The nanobody covered a largely helical surface of a tetratricopeptide repeat protein from Nonomuraea, where arginines and acidic residues lay among small nonpolar side chains. All structures and binding effects described here were computed, and none was measured.

The target sequence was: MSEAIARSRVLVGESPEEYSGLLARCLSTGARLLLGRGRAMEALPLAEEAVALNRPRGGAPLVASLHRLAAVLEALHRYSEAAALVAEADQILPPE

The starting nanobody sequence was: QVQLVESGGGSVQAGGSLRLSCAASGSYASIQYMGWYRQAPGKQRELVAAIFMSGATRYADFVKGRFTISRDNAKNTVYLQMNSLKPEDTAVYYCKAVDFPDTFSDEIYIYWGQGTQVTVSS

Modelled complex:
């Protein structure tokens, strides 16, 4: 996964509009794998960058990255921060 | 696809108790978050209580120790024990579940129940 992230960063440098979604997917996958191995501190910067990349995209990708970051923060016992991100996600995509 | 099945709503006198249940069934990978929200007429849907897969919980300030959320992870079922009910607790209560897929994706799945009415009389 680290190599895929590094290669995706090169592509984003060349064409941000085409490749920021790919980088966000790589970061999200990397964060999920690290979290599943109990390595939440290493997952944190990846999940944070995925949120930052998705803010211009908005919508479902942003909501998904907020929930993933909340799961990482919850694993780090940062419960208030995790809850705030879920609340932010609910504001972006409210129920019908 | 996940289906959320809610039960336990109804009418009760002020000071009474109700226990809500929400069971997640169907095809899911890992439900990381379950929660109860409520919506009174003319108001926005608001968080009541939430529980993460770890067992960590959060409560809205208005709960003030009156409600308790719990989760049976083996059954992917969440419960809300509601005690010392007040007329202002009258609302439709909705269950939410968030499922994280195992695939290479930045997607998650968010599911909402149909809601269950809670009515608290003076």
């Amino acid at each position: 996964m680290s190599e895929a992230i590094a290669r995706s960063r090169v592509l984003v440098g060349e064409s941000p509009e085409e490749y920021s979604g790919l980088l966000a997917r790589c970061l999200s996958t990397g964060a999920r794998l690290l979290l599943g191995r109990g390595r939440a501190m290493e997952a944190l910067p990846l999940a944070e960058e995925a949120v930052a990349l998705n803010r211009p995209r908005g919508g479902a990708p942003l909501v998904a990255s907020l929930h993933r970051l909340a799961a990482v923060l919850e694993a780090l016992h940062r419960y208030s921060e995790a809850a705030a991100l879920v609340a932010e996600a609910d504001q972006i995509l409210p129920p019908e | 696809q996940v289906q959320l099945v809610e039960s336990g709503g109804g009418s009760v006198q002020a000071g009474g108790s109700l226990r809500l249940s929400c069971a997640a069934s169907g095809s899911y990978a890992s439900i990381q978050y379950m929660g109860w929200y409520r919506q009174a007429p003319g108001k926005q849907r608001e968080l009541v209580a939430a529980i993460f897969m770890s067992g960590a919980t959060r409560y809205a300030d208005f709960v003030k120790g009156r409600f308790t959320i719990s989760r049976d992870n083996a059954k992917n079922t969440v419960y809300l024990q509601m005690n010392s009910l007040k007329p202002e607790d009258t609302a439709v209560y909705y269950c939410k579940a968030v499922d994280f897929p195992d695939t290479f994706s930045d997607e998650i799945y968010i599911y909402w129940g149909q809601g269950t009415q809670v009515t608290v009389s003076s």

Residues were numbered sequentially along each chain, without an antibody numbering scheme. The binder's CDR3 lay across the target's Arg25, Thr29, Arg32, His67 and Arg68, while CDR2 met Glu74, CDR1 touched Val86, and the framework reached Asp90 and Pro95. All mutations were in the binder, and each variant was compared with its parent, the best design up to that point.

The first variant combined Y33S in CDR1 with F52I in CDR2, where Tyr33 had rested on the target's Val86 and Phe52 against its Glu74. The pair was predicted to destabilize the complex. Ser33 still reached Val86, and Ile52 touched the target's Glu74, Ala82, Ala83 and Val86, but the binder shifted and CDR3 lost its contacts with Arg25, Cys26 and Arg32. The aromatic rings may have helped set the binder's orientation.

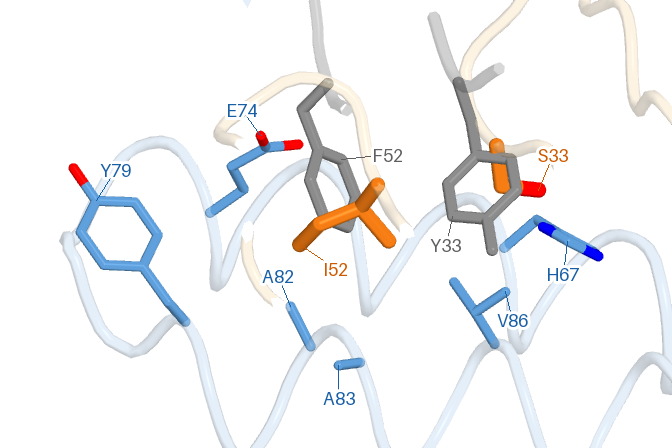
Y33S and F52I near the target's Glu74, Ala82, Ala83 and Val86, with old side chains in gray, new ones in orange and target residues in blue. Each close-up shows one of several predicted models, with close polar atoms joined by dashes; the description keeps to bonds found in a majority of the models.

Y33V was then paired with T103D, at a CDR3 threonine that only grazed the target's Arg32. Predicted affinity decreased sharply, and the binder could not be placed reliably. An aspartate near an arginine might seem favorable, but without a dependable structure neither mutation could be singled out.

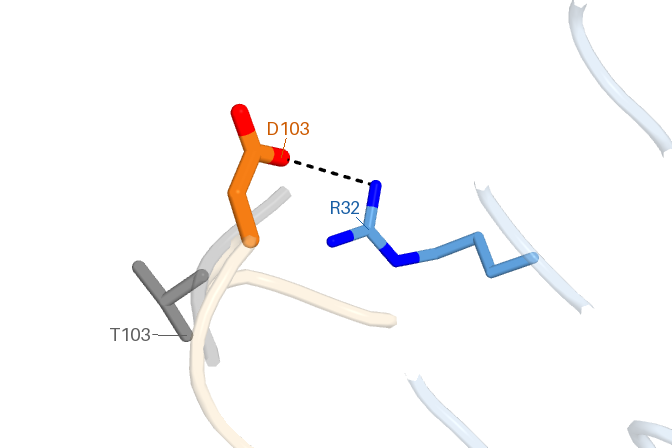
T103D beside the target's Arg32.

E107T and I108V altered neighboring CDR3 residues. The backbone of Glu107 had hydrogen-bonded to the target's Arg68, and Ile108 had lain against its Ala64 and His67. Predicted affinity increased, and this variant became the parent. Thr107 kept the backbone bond, and Val108 sat against Ala64 and Arg68. The binder's Lys96 gained a hydrogen bond to His67, and the backbone of its Ser105 switched from Arg68 to the target's Thr29. The shorter side chains perhaps let the loop settle more closely.

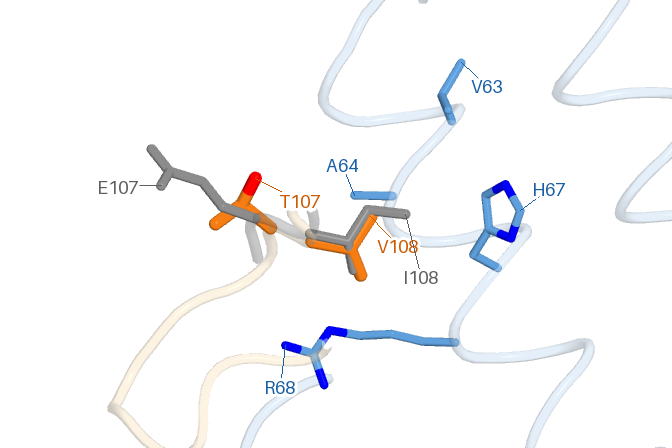
E107T and I108V with the target's Ala64, His67 and Arg68.

F100L and F104Y replaced both CDR3 phenylalanines. Phe100 had covered the target's His67, Arg68 and Ala71, and Phe104 its Leu22, Arg25, Cys26 and Thr29. The modelled complex was strongly destabilized. Leu100 no longer reached Ala71, Tyr104 retained only Thr29, and hydrogen bonds from the binder's Lys96, Thr103 and Ser105 disappeared. Leucine probably covered too little surface, and the tyrosine hydroxyl may have suited a snug nonpolar site poorly.

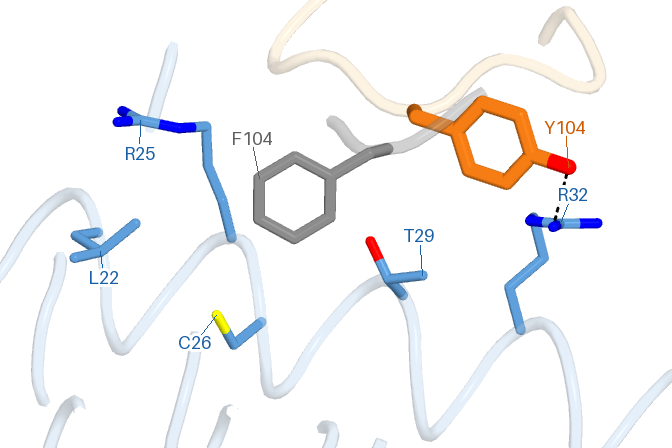
F104Y among the target's Leu22, Arg25, Cys26, Thr29 and Arg32.

Another variant, F104P with S105R, changed the same Phe104 along with the serine whose backbone bonded to the target's Thr29. A large loss of affinity was predicted, and no credible binding arrangement emerged. Proline would remove the aromatic ring and constrain the loop, while arginine would bring positive charge to an already basic surface.

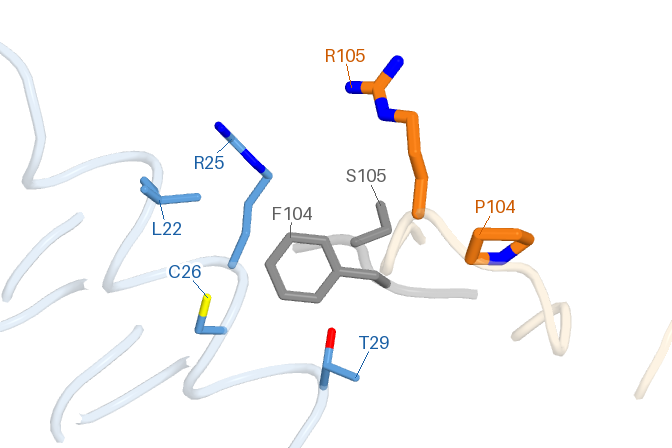
F104P and S105R with the target's Leu22, Arg25, Cys26 and Thr29.

In CDR2, Ser54 had formed a hydrogen bond with the target's Glu74, and in CDR3, Val98 had leaned on its His67. Mutating them together, S54P and V98I, was predicted to destabilize the complex severely and left the binder's position uncertain. Proline cannot donate a hydrogen bond, and isoleucine may have crowded His67, but their effects could not be separated.

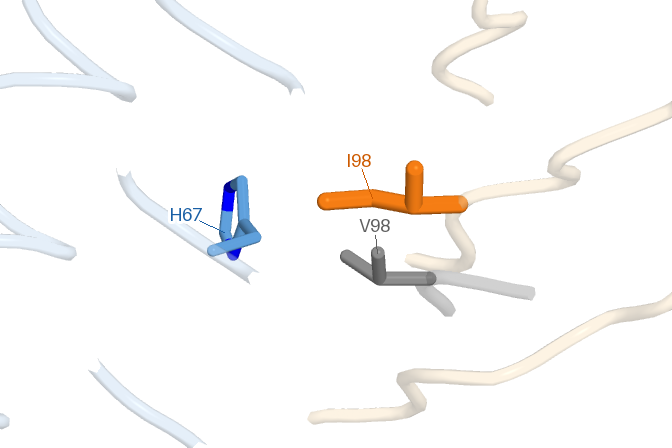
V98I next to the target's His67.

K96Y and S105N came next. Lys96 had joined a salt bridge to the target's Asp90 with a hydrogen bond to its His67, while Ser105 made the backbone bond to Thr29. Computed affinity fell steeply, with no trustworthy model of the complex. Loss of the charge pair was a plausible cause, although the asparagine may also have contributed.

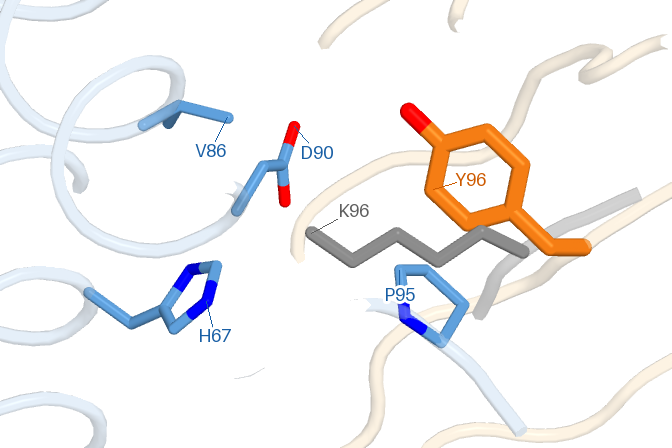
K96Y with the target's His67, Val86, Asp90 and Pro95.

M53G and S54G removed two CDR2 side chains. Met53 had made no lasting contact, whereas Ser54 had hydrogen-bonded to the target's Glu74. The change was predicted to stabilize the complex and was carried forward. Gly53 remained clear of the target, and Gly54 only brushed Glu74, so the contacts did not explain the gain. Glycine's conformational freedom may have relieved strain in the turn.

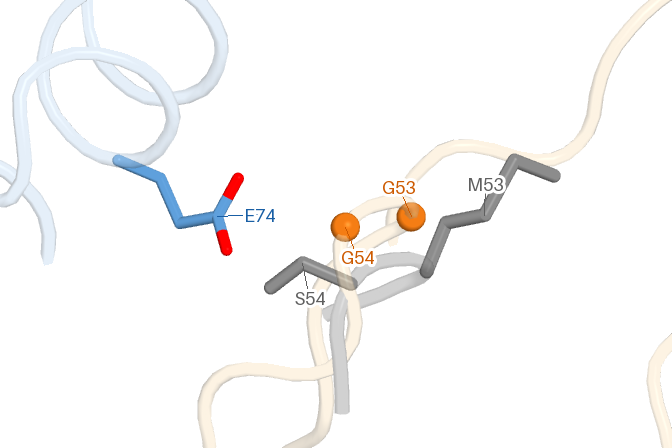
M53G and S54G near the target's Glu74.

Y28I changed a CDR1 residue with no steady contact, and the accompanying D102P changed a CDR3 residue whose backbone bonded to the target's Arg32. Predicted affinity was essentially unchanged, and the parent was retained. Ile28 stayed away from the target, Pro102 preserved the bond, and the backbones of the binder's Gly54 and Gly55 gained bonds to Glu74. Because proline still offers a carbonyl, the link to Arg32 apparently did not need an acidic side chain.

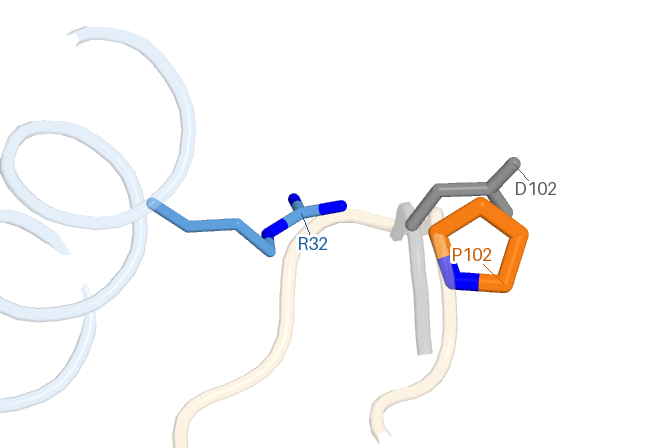
D102P beside the target's Arg32.

F104P and S105R were then applied to this glycine-containing parent, in which Phe104 still lay on the target's Leu22, Arg25, Cys26 and Thr29 and Ser105 still bonded to Thr29. The pair was again predicted to be strongly destabilizing. This time a structure could be read: Pro104 had no persistent contact, and Arg105 only skimmed Arg25. A new salt bridge from the binder's Asp102 to Arg32 evidently could not make up for the lost packing.

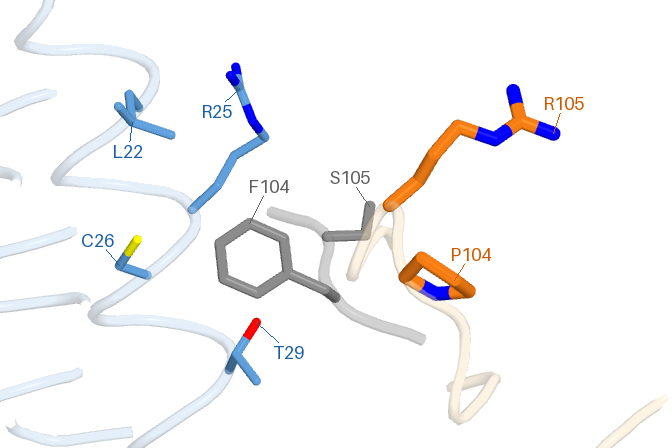
F104P and S105R facing the target's Leu22, Arg25, Cys26 and Thr29.

F52K was combined with D106L. Phe52 had been lying across the target's Glu74, Ala82 and Val86, while Asp106 in CDR3 had contacted its Arg25 and formed a salt bridge with its Arg57. Predicted affinity dropped markedly, and the binding geometry could not be established. Both substitutions plausibly mismatched their surroundings, putting a charge on a partly nonpolar patch and a hydrocarbon among arginines.

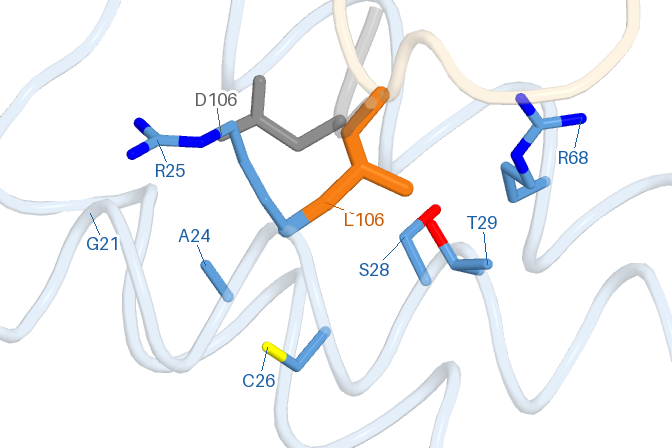
D106L with the target's Arg25, Ser28, Thr29 and Arg68.

F52Y and D102Q were more conservative changes to the ring over the target's Glu74, Ala82 and Val86 and to the residue bonded to its Arg32. Together they were predicted to destabilize the complex. Tyr52 kept Glu74 and Ala82 but lost Val86, and Gln102 kept the backbone bond. The added hydroxyl may have displaced the ring. Loss of charge at 102 was a less convincing explanation, since proline had been tolerated there.

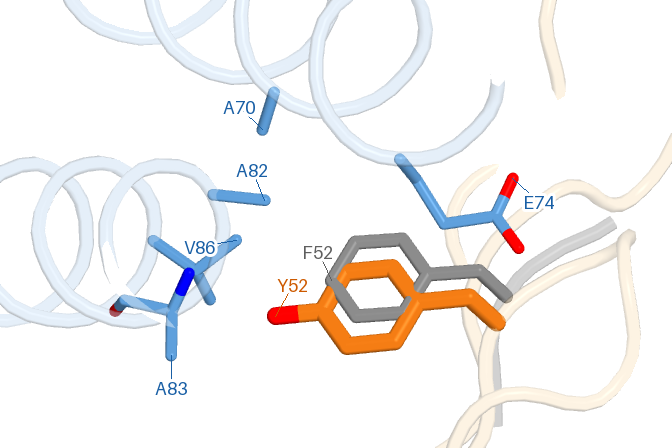
F52Y near the target's Glu74, Ala82, Ala83 and Val86.

D102S and T103K replaced adjacent residues that both bonded through their backbones to the target's Arg32. Predicted affinity decreased. Ser102 held its bond, but Lys103 made only marginal contact, and the binder's Ser105 lost its bond to Thr29. Repulsion between the lysine and Arg32 may have disturbed the loop.

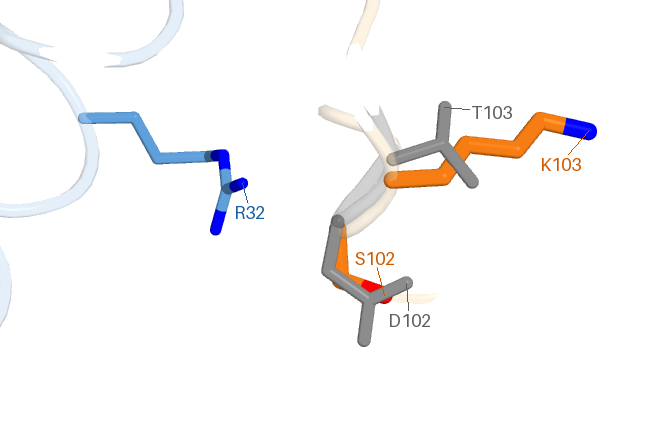
D102S and T103K beside the target's Arg32.

A56G and R58W returned to CDR2. Ala56 had touched the target's Glu74 and Tyr79, with a backbone bond to Glu74, and Arg58 had lain on Tyr79 and Ala83 while bonding to the Tyr79 backbone. The result was a predicted increase in affinity, making this the new parent. Trp58 lay over the target's Ser80 and Ala83, and the backbones of Gly54, Gly55 and Gly56 all bonded to Glu74, although Thr103 and Ser105 lost their backbone bonds. The broad indole probably suited these small helical residues. Similar glycine bonds had appeared earlier without a net benefit, so they may not have accounted for the gain alone.

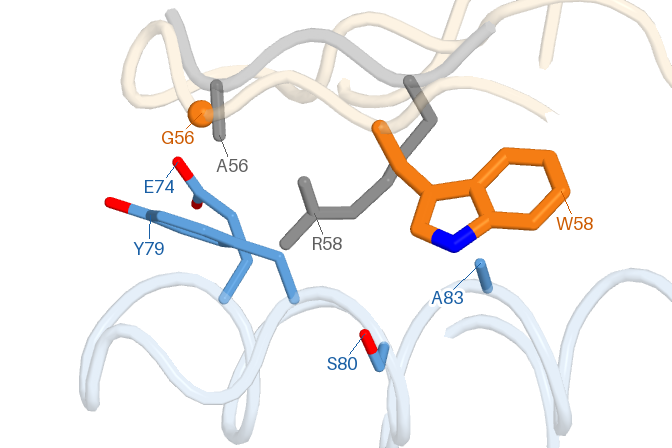
A56G and R58W with the target's Glu74, Tyr79, Ser80 and Ala83.

Y33V and S105R were next tested together. Tyr33 still rested on the target's Val86, whereas Ser105 now only lightly touched its Arg25, Ser28, Thr29 and Arg68. The model predicted a less stable complex. Val33 scarcely reached Val86, and Arg105 found no steady partner. The binder's Gln32 gained hydrogen bonds to the target's His67, but Lys96 lost its own, and Gly55 and Gly56 released Glu74. Valine was perhaps too short to stand in for the ring.

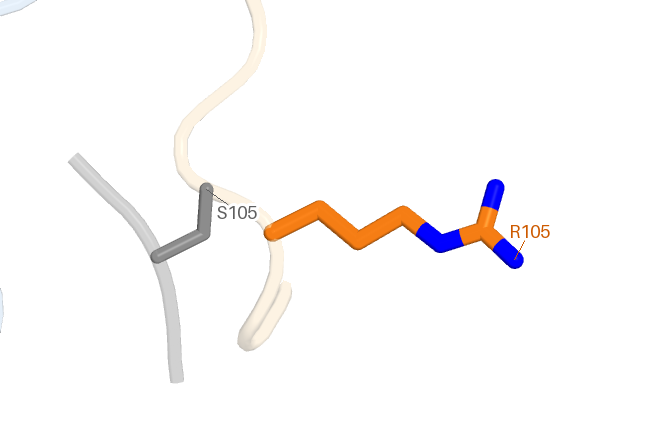
S105R, with no target residue close enough to be drawn.

S105R was also paired with Q32A, combining the lightly engaged serine with a CDR1 glutamine that had no steady contact in the parent. This too lowered predicted affinity. Neither new side chain engaged the target. The binder's Asp102 and Asp106 gained polar contacts, but Lys96 lost His67, Phe100 lost Ala71, and Thr107 lost Arg68. Every variant carrying Arg105 had fared worse, consistent with repulsion from the basic surface, though it was never tested alone.

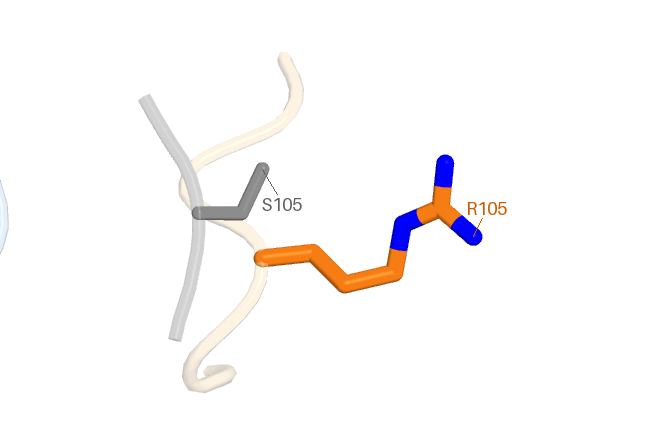
S105R, shown without target residues because none lay near enough.

S30N and Q32A changed two CDR1 residues, neither in sustained contact with the target. The pair was predicted to destabilize the complex. Asn30 and Ala32 likewise made no stable contact, and the binder's Val108 lost touch with the target's Arg68. The contacts offered little explanation, leaving an indirect effect on loop shape as a possibility.

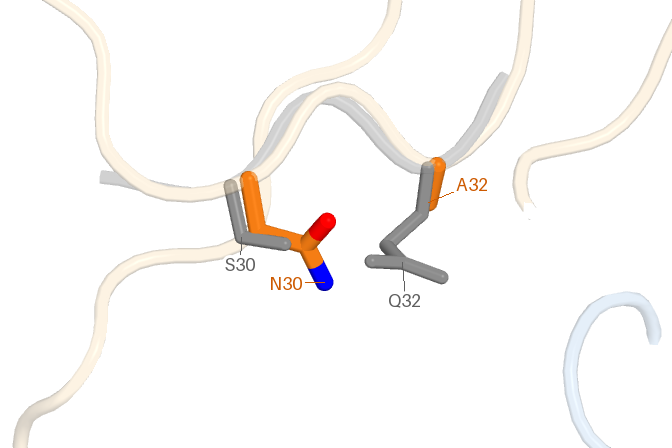
S30N and Q32A, with no target residue within drawing range.

The best design overall carried E107T, I108V, M53G, S54G, A56G and R58W. Its predicted affinity was far higher than that of the starting nanobody, and its interface was modelled with confidence.

Its sequence was: QVQLVESGGGSVQAGGSLRLSCAASGSYASIQYMGWYRQAPGKQRELVAAIFGGGGTWYADFVKGRFTISRDNAKNTVYLQMNSLKPEDTAVYYCKAVDFPDTFSDTVYIYWGQGTQVTVSS

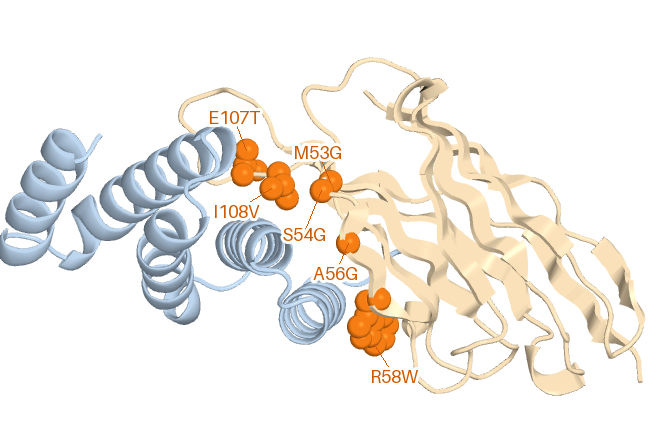
The final complex, with the target in pale blue, the binder in pale orange and side chains that differ from the start as orange spheres.

Because mutations came in pairs, preferences at single positions remained inferences. The predictions favored a binder that laid aromatic rings on the target's helices: Phe104 on Arg25, Cys26 and Thr29, Phe100 on His67, Arg68 and Ala71, Phe52 on Glu74 and Ala82, Tyr33 on Val86, and Trp58 on Ser80 and Ala83. They favored compact side chains at binder positions 98, 107 and 108, near the target's Ala64, His67 and Arg68, and a glycine-rich CDR2 turn presenting its backbone to Glu74. The target's Asp90 was served by the binder's Lys96 and Tyr37, and its Pro95 by Arg45 and Trp112, while the bond from position 102 to the target's Arg32 appeared to need only backbone. The predictions argued against shrinking or hydroxylating the contacting phenylalanines, shortening Tyr33, removing the charge at 96 or 106, and placing positive residues at 103 or 105 near the target's arginines.